The starting design is a 79-residue minibinder that lays two helices against YrbL, a PhoP regulatory network protein from Reinekea. The target sequence used may be just one domain of that protein.

Target: MTSTQQQISRSKALTLYHSYLKLNELTPIAISRTRYIYEHPDNPELLVKVHRRIEISGPMSRLQHWYRNIEDRFIFLSGNLRELNIYFQSRYNRADTLVRYIAPIEGIVDTDLGLGLVVSAVRDKKGNLAPTIGKLFRENRMNTSRAKKLRALLEQIEKTDLVIGDLNFGNIVLEQPADGEEDFYLIDGLGEKTLFPIQTISRYARRKNKQTFITAVEKRLAEAGF

Starting binder: SMSKKELEEDAGILRGAIAGSKILIRILKKKLKKAQKNGDPEDTVFGYMFLIMQLEDFKGKYQNTLREVLEDIDAIDRQ

Computed backbone of the complex, before any changes:
Amino acid sequence: MTSTQQQISRSKALTLYHSYLKLNELTPIAISRTRYIYEHPDNPELLVKVHRRIEISGPMSRLQHWYRNIEDRFIFLSGNLRELNIYFQSRYNRADTLVRYIAPIEGIVDTDLGLGLVVSAVRDKKGNLAPTIGKLFRENRMNTSRAKKLRALLEQIEKTDLVIGDLNFGNIVLEQPADGEEDFYLIDGLGEKTLFPIQTISRYARRKNKQTFITAVEKRLAEAGF
Amino acid sequence: SMSKKELEEDAGILRGAIAGSKILIRILKKKLKKAQKNGDPEDTVFGYMFLIMQLEDFKGKYQNTLREVLEDIDAIDRQ
């Protein structure tokens, strides 16, 4: 290997940390309110989350139009930054026990649709995206083992001081590995979602938000016979 | 569940947030009125309007949360 080829090899290794993904010709595998979710084109074990603008139905007011024009100035409200913030916050002094239930952040990548957050994909046995607890309840797929594991996650949600601003049935999914035990993961809804904080400053609001969600899940579990 | 001490701490923080919101809203409303009278740029006017709208919404949320906190304190005192 010549000196030039060795230099190119080192440059290529650095490029892998700063790779550029072409996502605009791909179909996202999921769309949330704030992000498009793509399979990583080079690694099916990974997902790439990119910001999307919130759709406003109907005609926009002049104030709404103004806000859309400066929306990038509120980047701290983006799902990617909120997820990163919780990643750091949950590990600031010591690892929060909830962290084992959150898909690992693998990196940050540039894409033709903006900055991508790279996370581990949570999948079912067929390799599809893992079903949400909402889907599990709708399709009568809860069982005793799953109810026990869901309650274990709910206990961690109740214990944590982390803000989970958007707790809903679409943000908890069931991983089904080919050769291991299934378990639940929290895949979104982390952090304070608003310009002015409420759950961040009020322990009551933070805990009530979690208790409201836990009560809703327990109601669905009871209705399903668990 | 929260102890009475924890609830009282939350109430103090919420009272501070409400008081701060009221002061900021008053100041921003004065600035908005002046900006409109002076024909200031649209971005300036919309900036004030946006902040006032957000602060009014969150003041209401802080007030509602404070009410619930005080109700829980009262429930503890009745035990």
């Amino acid at each position: 290997m010549t000196s030039t080829q060795q230099q190119i090899s080192r440059s290529k290794a650095l490029t892998l940390y700063h790779s550029y993904l072409k996502l605009n010709e791909l179909t996202p595998i999921a769309i949330s309110r704030t992000r498009y979710i793509y399979e990583h084109p080079d690694n099916p074990e990974l997902l790439v989350k990119v910001h999307r603008r919130i759709e406003i139905s109907g005609p926009m007011s002049r104030l709404q139009h103004w806000y859309r024009n400066i929306e990038d100035r509120f980047i701290f409200l983006s799902g990617n930054l909120r997820e990163l913030n919780i990643y750091f916050q949950s590990r600031y002094n010591r690892a929060d026990t909830l962290v084992r239930y959150i898909a690992p952040i693998e990196g940050i990548v540039d894409t033709d649709l903006g900055l991508g957050l790279v996370v581990s994909a949570v999948r079912d046995k067929k390799g599809n995206l893992a079903p949400t607890i909402g889907k599990l309840f709708r399709e009568n797929r809860m069982n005793t083992s799953r109810a026990k594991k869901l309650r274990a996650l709910l206990e961690q949600i109740e214990k944590t001081d982390l803000v989970i601003g958007d707790l809903n049935f679409g943000n908890i999914v069931l991983e089904q590995p080919a050769d291991g035990e299934e378990d639940f993961y929290l895949i979104d809804g982390l952090g304070e979602k608003t310009l002015f904080p409420i759950q961040t400053i009020s322990r009551y609001a933070r805990r009530k938000n979690k208790q409201t969600f836990i009560t809703a899940v327990e109601k669905r579990l009871a209705e399903a016979g668990f | 569940s929260m102890s009475k001490k924890e609830l009282e701490e939350d109430a103090g923080i919420l009272r501070g947030a409400i008081a701060g919101s009221k002061i900021l809203i008053r100041i921003l409303k004065k600035k908005l009125k002046k900006a409109q009278k002076n024909g200031d740029p649209e971005d300036t006017v919309f900036g004030y309007m946006f902040l006032i709208m957000q602060l009014e919404d969150f003041k209401g949320k802080y007030q509602n949360t404070l009410r619930e906190v005080l109700e829980d304190i009262d429930a503890i005192d009745r035990q």

All structures and binding effects described here are computed, not measured, and may be mistaken.

On the binder's first helix, Asp10 hydrogen-bonds to the target's Ser202 and to the backbone of its Arg203 and Tyr204, while Glu6 and Glu9 pair with nearby target arginines. The second helix covers a longer, mostly nonpolar stretch. Its Phe46 and Phe50 lie against the target helix bearing Trp66, its Leu55 and Phe58 meet the target's loop residue Phe196, and its Thr65, Glu68 and Val69 gather around the target's Tyr204. Each new design changes the binder and is compared with the parent sequence, meaning the best one so far.

What happens when Leu14 goes to Tyr and Gly47 to Trp? The predicted effect is strongly negative. Leu14 only grazes the target's Ser202, and Gly47 its Trp66, but with both enlarged the binder finds no reliable placement. There may be too little room for such rings, though either change could be responsible.

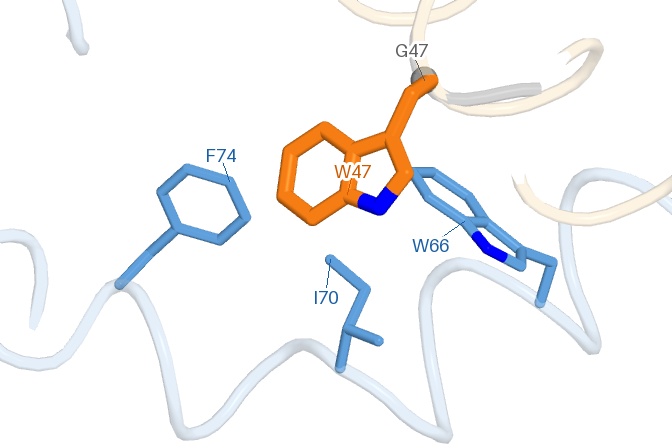
Gly47 to Trp near the target's Trp66, Ile70 and Phe74, with the old side chain in gray, the new one in orange and target residues in blue. In every panel, a dashed line is a polar contact in that particular model; the text goes by what most predictions agree on, which may be fewer bonds.

Does shortening Glu6 to Asp matter? The calculation is essentially indifferent, and the parent sequence stays. The acid switches its salt bridge from the target's Arg207 to Arg203, while several binder contacts with the target's Tyr204 lapse. With two arginines nearby, either length of acid can apparently find a partner.

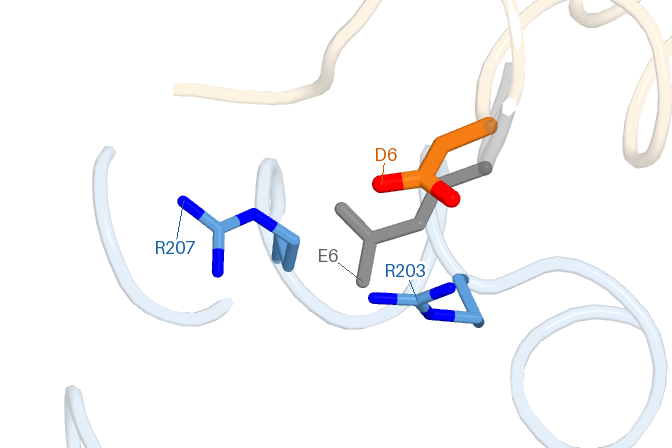
Glu6 to Asp, with the target's Arg203 and Arg207.

How does the binder fare with Tyr62 changed to Ala? The change is favored by the calculation and enters the parent sequence. Tyrosine hydrogen-bonds to the backbone of the target's Pro197 and rests on its Ile198 and Ile201, whereas alanine just brushes Ile198. However, the binder's Phe58 now reaches Ile198 while leaving the target's Thr194, and its Met53 and Phe50 backbone engage the target's Tyr67. Removing the ring may let the whole helix settle more comfortably.

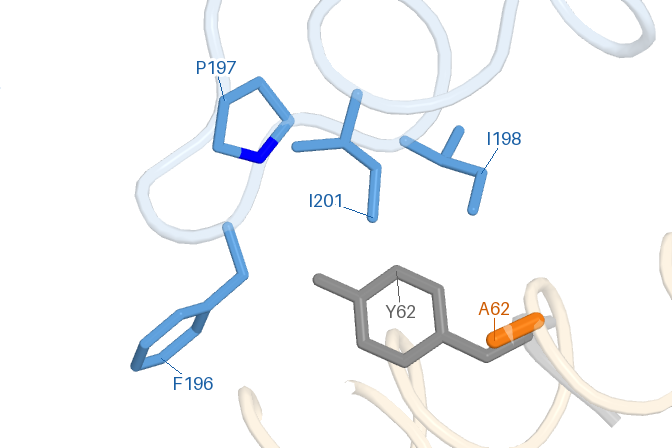
Tyr62 to Ala, with the target's Phe196, Pro197, Ile198 and Ile201.

What comes of Glu42 to Ser, Gly47 to Asp and Leu55 to Trp together? The set is predicted to be severely damaging. Ser42 replaces a salt bridge to the target's Arg62 with a hydrogen bond, Asp47 hydrogen-bonds to its Trp66, and Trp55 stays on its Phe196. Meanwhile the binder's Asp43 loses its bond to Trp66, and the recently gained Tyr67 contacts disappear. A charge beside this aromatic surface may be costly, but no single change is isolated.

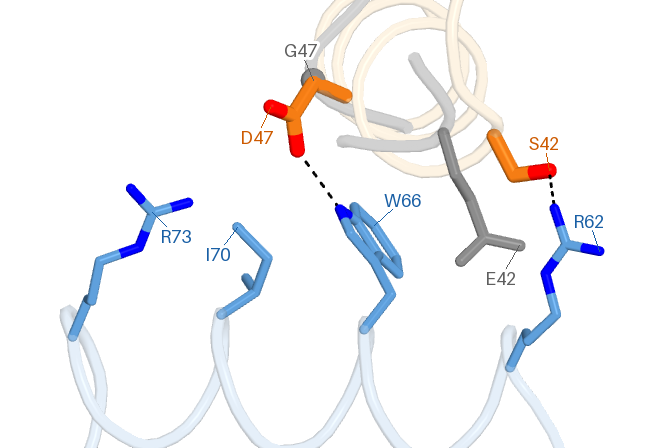
Gly47 to Asp and Glu42 to Ser, with the target's Arg62, Trp66, Ile70 and Arg73.

And if Glu6 to Asp is paired with Thr65 to Tyr? This is computed to be favorable, and both changes are carried forward. Thr65 touches only the target's Tyr204, while tyrosine spreads across its Ile198, Tyr204, Ala205 and Lys208. The binder's Glu68 also regains a hydrogen bond to Tyr204, and Asp6 again pairs with the target's Arg203. Since Asp6 alone made little difference earlier, the gain probably comes from the ring covering more nonpolar surface.

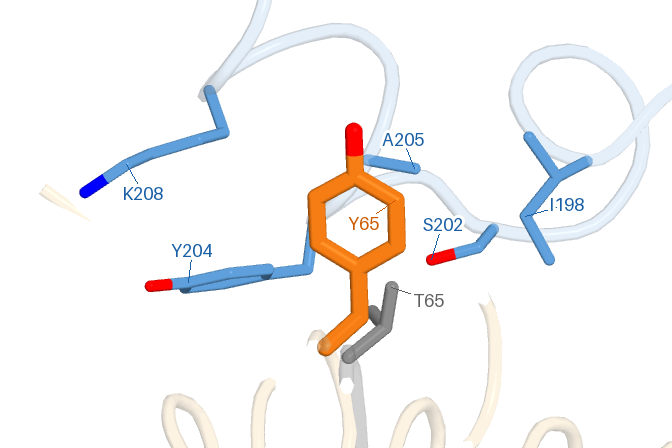
Thr65 to Tyr, with the target's Ile198, Ser202, Tyr204, Ala205 and Lys208.

How do Leu14 to Phe, Phe50 to Tyr and Tyr65 to Ser work in combination? They are heavily disfavored by the calculation, which yields no dependable arrangement of the complex. Serine cannot cover the surface that Tyr65 does, position 50 brings a hydroxyl toward the target's Trp66, Tyr67 and Ile70, and position 14 grows bulkier. Any of these could contribute.

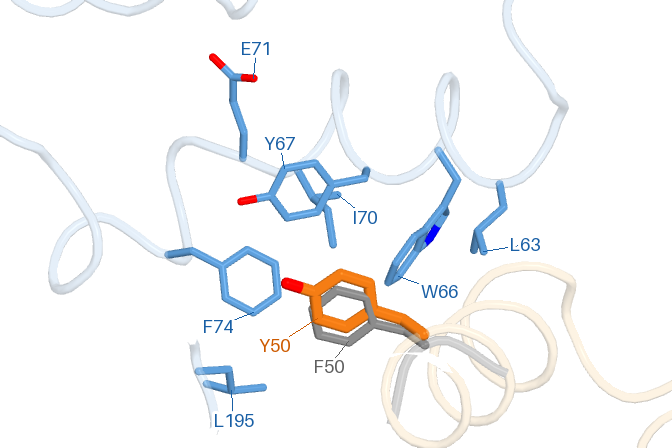
Phe50 to Tyr among the target's Leu63, Trp66, Tyr67, Ile70, Glu71, Phe74 and Leu195.

What does Gly16 to Met do? It is predicted to be tolerated, without real gain, and is not kept. Neither residue makes a lasting contact with the target, so the added side chain seems to have nothing to work on.

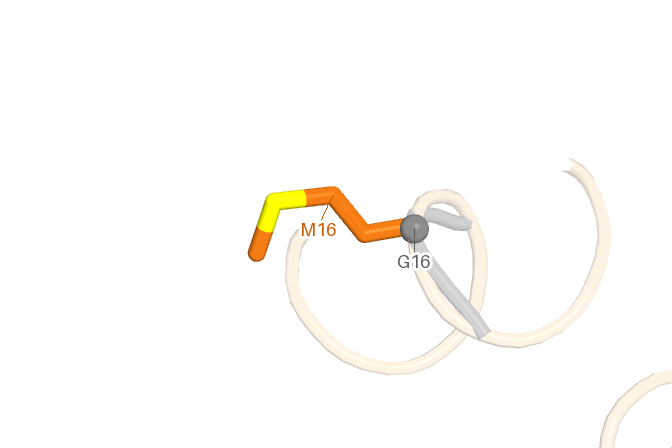
Gly16 to Met, with no target residue near enough to be drawn.

What about Leu7 to Ile, Phe46 to Tyr and Asp72 to Glu? Here the predicted effect is negative. Ile7 gives up leucine's contact with the target's Tyr204, and the binder's Gln54 slips off the target's Leu195. Tyr46 keeps the same target neighbors, Arg62, Leu63 and Trp66, and Glu72 remains at the fringe of Tyr204. Lost nonpolar contact is a plausible cause, though the changes cannot be separated.

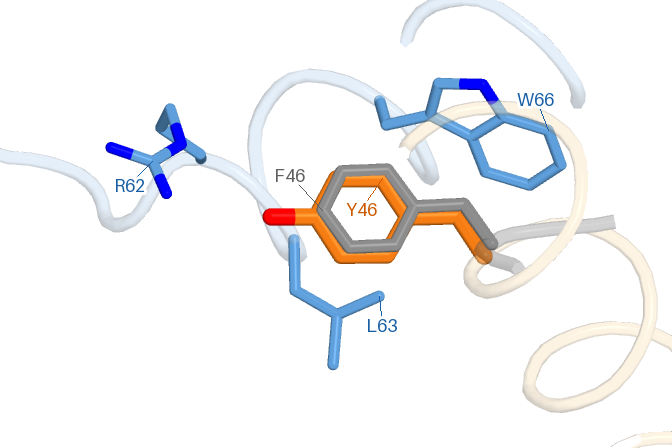
Phe46 to Tyr, with the target's Arg62, Leu63 and Trp66.

What is the effect of Leu14 to Val on its own? It is computed to be highly unfavorable. Leucine skims the target's Ile198 and Ser202, valine skims only Ser202, and the binder's Asp72 even gains a hydrogen bond to the target's Tyr204. These contacts do not explain so large a drop. Leucine's shape may instead help hold the binder's helices in position.

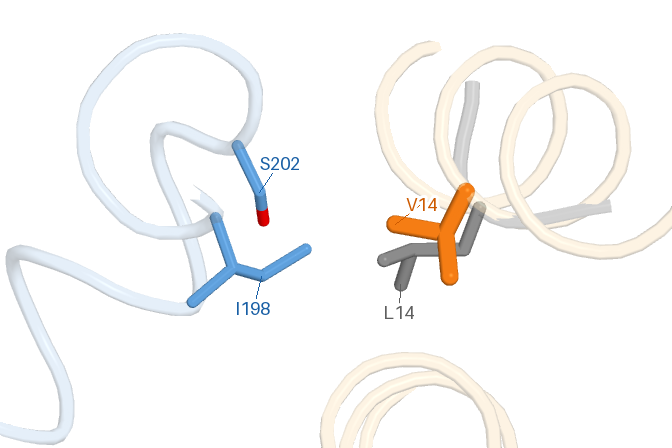
Leu14 to Val, with the target's Ile198 and Ser202.

Where do Gly47 to Pro, Met53 to Ile and Gln54 to His lead? The trio is predicted to be advantageous and joins the parent sequence. Pro47 sits against the target's Trp66, which glycine hardly reaches. Ile53 leaves the target's Tyr67 for a light touch on its Leu63, and His54 drops a hydrogen bond to Tyr67 but stays on the target's Leu195 and Phe196. The binder's Phe50 trades the target's Ile70 for Phe74, and its Lys61 meets the target's Ile198. Better nonpolar fit may outweigh lost hydrogen bonds, but the credit belongs to the group.

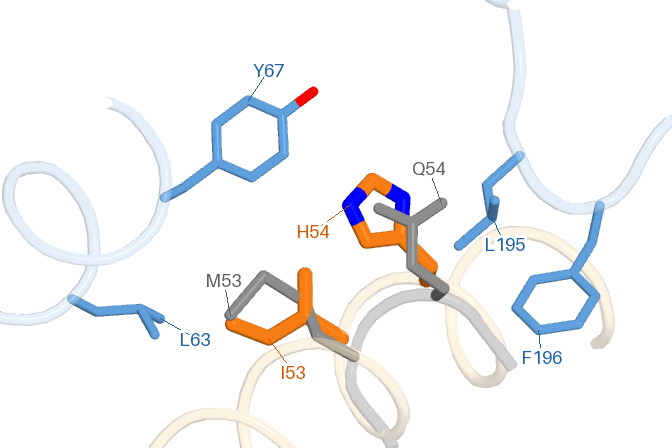
Gln54 to His and Met53 to Ile, with the target's Leu63, Tyr67, Leu195 and Phe196.

Does Ser1 to Gly make a difference? The predicted effect is neutral, so serine stays. Either residue makes only glancing contact with the target's Arg207, as might be expected at a flexible chain end.

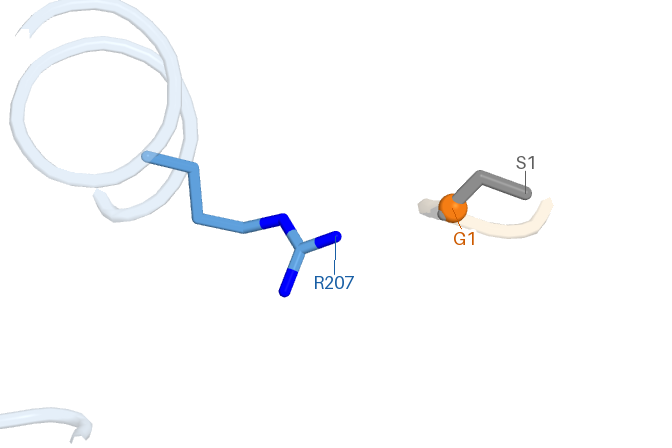
Ser1 to Gly beside the target's Arg207.

What follows from changing Glu42 to Ile? The swap is predicted to be tolerated, with no advantage, and is not adopted. A salt bridge to the target's Arg62 gives way to faint contacts with Arg62 and Trp66. That bridge appears to be worth little, perhaps because water competes for charges at the edge of the interface.

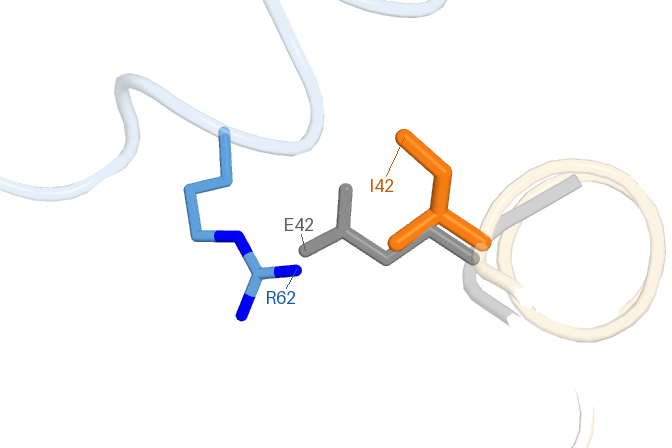
Glu42 to Ile beside the target's Arg62.

What if Ser1 to Gly and Gly16 to Met are combined? The computed result is about level with the parent sequence, which stands. Gly1 still just brushes the target's Arg207, and Met16 still has no regular partner on the target.

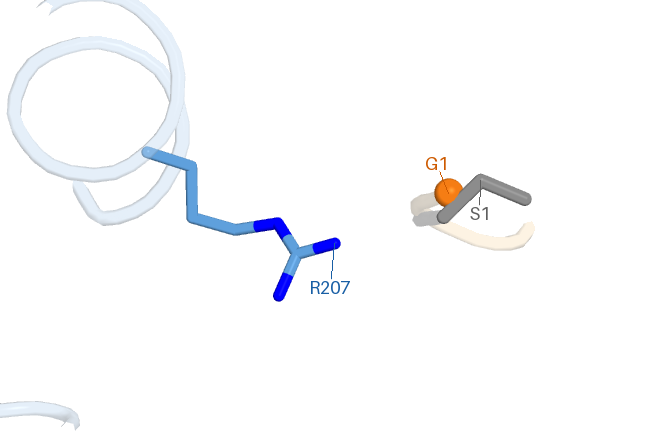
Ser1 to Gly, with the target's Arg207.

How does lengthening Asp10 to Glu play out? It is disfavored by the calculation. Glutamate keeps the hydrogen bonds to the target's Ser202 and the backbone of its Arg203 and Tyr204, but other contacts shift. The binder's Met2 leaves Arg203, its Phe50 moves from the target's Phe74 to Ile70, and its Asp72 replaces Glu68 in bonding to Tyr204. The longer acid may make the same bonds only by nudging the binder out of place.

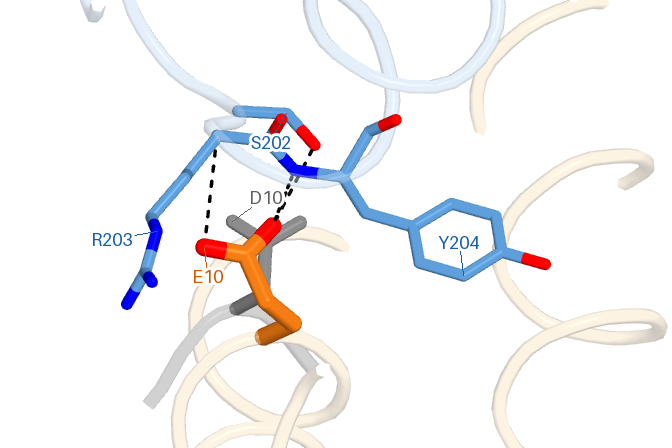
Asp10 to Glu, with the target's Ser202, Arg203 and Tyr204.

What do Ile13 to Val and Leu14 to Arg bring? The pair is predicted to be very damaging, and no convincing bound position emerges. Valine shortens the side chain that rests on the target's Ile201, while arginine puts a long, charged group near its nonpolar Ile198. The loss of Leu14 may be enough, although Val13 is untested alone.

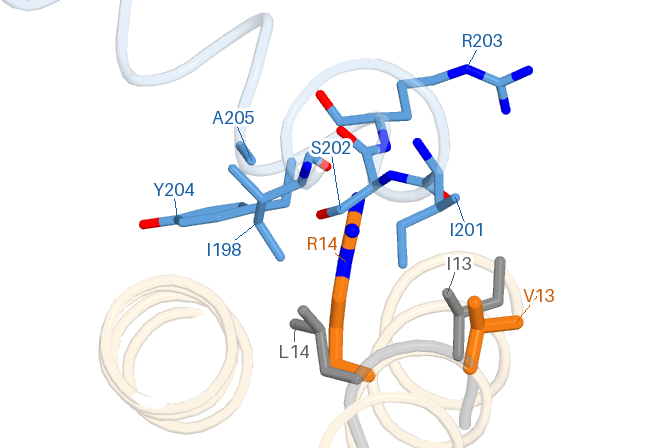
Ile13 to Val and Leu14 to Arg, laid onto the parent's pose, with the target's Ile198, Ile201, Ser202, Arg203, Tyr204 and Ala205.

How does Leu14 to Ile fare alongside Leu51 to Lys? The predicted effect is sharply negative. Ile14 actually touches the target's Ser202 more fully, but Lys51 largely withdraws from its Phe196, and the binder's Lys61 loses the target's Ile198. Lysine seems a poor substitute for leucine on that ring, and isoleucine may share valine's difficulty at position 14, since both branch close to the backbone.

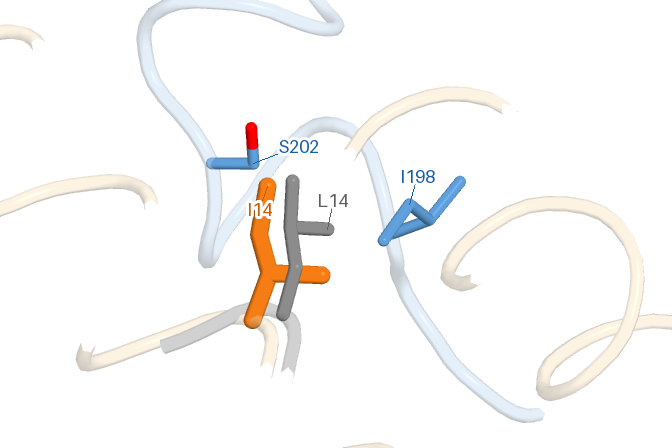
Leu14 to Ile, with the target's Ile198 and Ser202.

What happens with Pro47 to Gly, His54 to Gln and Tyr65 to Thr? Restoring these starting residues is computed to be unfavorable. Gly47 scarcely reaches the target's Trp66, Gln54 regains its bond to the target's Tyr67 but loses Leu195, and Thr65 retains only the target's Tyr204. The returning hydrogen bonds apparently do not make up for the reduced nonpolar coverage.

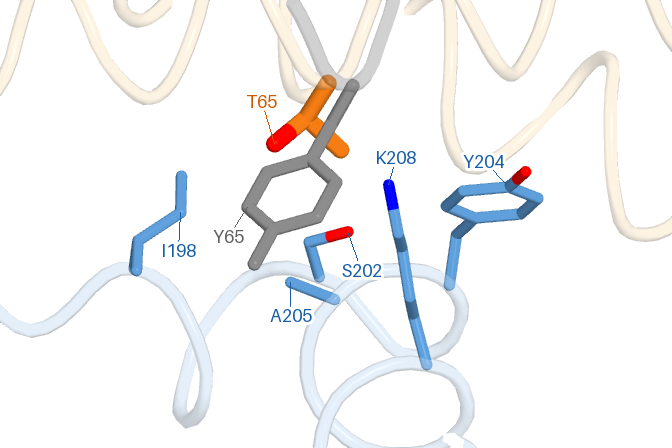
Tyr65 to Thr, with the target's Ile198, Ser202, Tyr204, Ala205 and Lys208.

What results from Phe50 to Ile with Val69 to Ile? The calculation disfavors the pair. Phenylalanine spans the target's Trp66, Tyr67, Phe74 and Leu195, whereas isoleucine reaches just its Leu63 and Trp66. Ile69 stays on the target's Tyr204, so the missing ring is the likelier cause, though it is not tested alone.

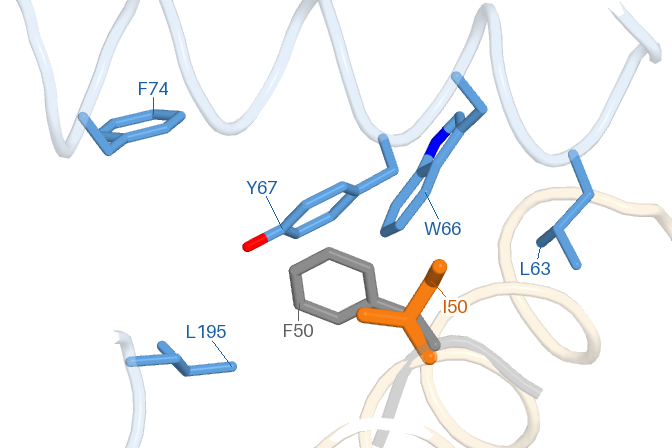
Phe50 to Ile, with the target's Leu63, Trp66, Tyr67, Phe74 and Leu195.

The best design overall carries Glu6 to Asp, Gly47 to Pro, Met53 to Ile, Gln54 to His, Tyr62 to Ala and Thr65 to Tyr. It is predicted to be far more favorable than the start, with a confidently modelled interface.

Final binder: SMSKKDLEEDAGILRGAIAGSKILIRILKKKLKKAQKNGDPEDTVFPYMFLIIHLEDFKGKAQNYLREVLEDIDAIDRQ

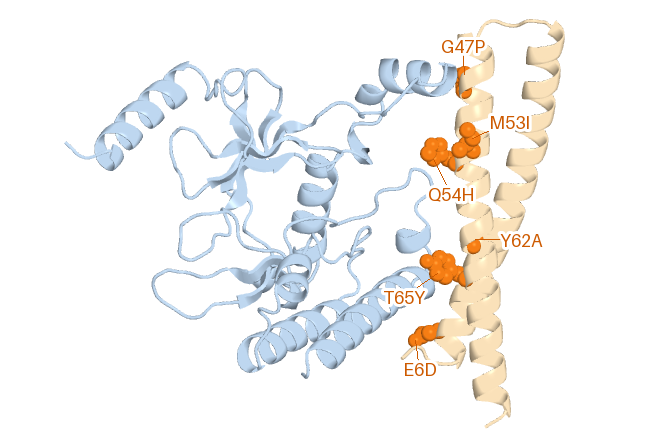
The whole final complex, with the target in pale blue, the binder in pale orange and the side chains that differ from the start as orange spheres.

Against this target, the predictions favor broad nonpolar coverage with a short acid as an anchor. The target's Trp66 region suits aromatic rings at binder positions 46 and 50, with a compact Pro47 alongside. Its Phe196 is covered by the binder's Leu51, His54, Leu55 and Phe58. Around its Tyr204, the favored binder has Leu7, Glu68, Val69 and a broad ring at 65, with little more than alanine at nearby position 62. Asp10 is preferred to glutamate for holding the target's Ser202 and the adjoining backbone.

The predictions also favor keeping the binder's Leu14, since every design that replaces it fares far worse despite its slight target contact. They argue against shrinking positions 50 or 65 and, less certainly, against charges at 47 or 51 or great bulk at 47. Binder positions 1, 6, 16 and 42 accept the alternatives tried, and extra hydrogen bonds or salt bridges are not by themselves a sign of better predicted binding.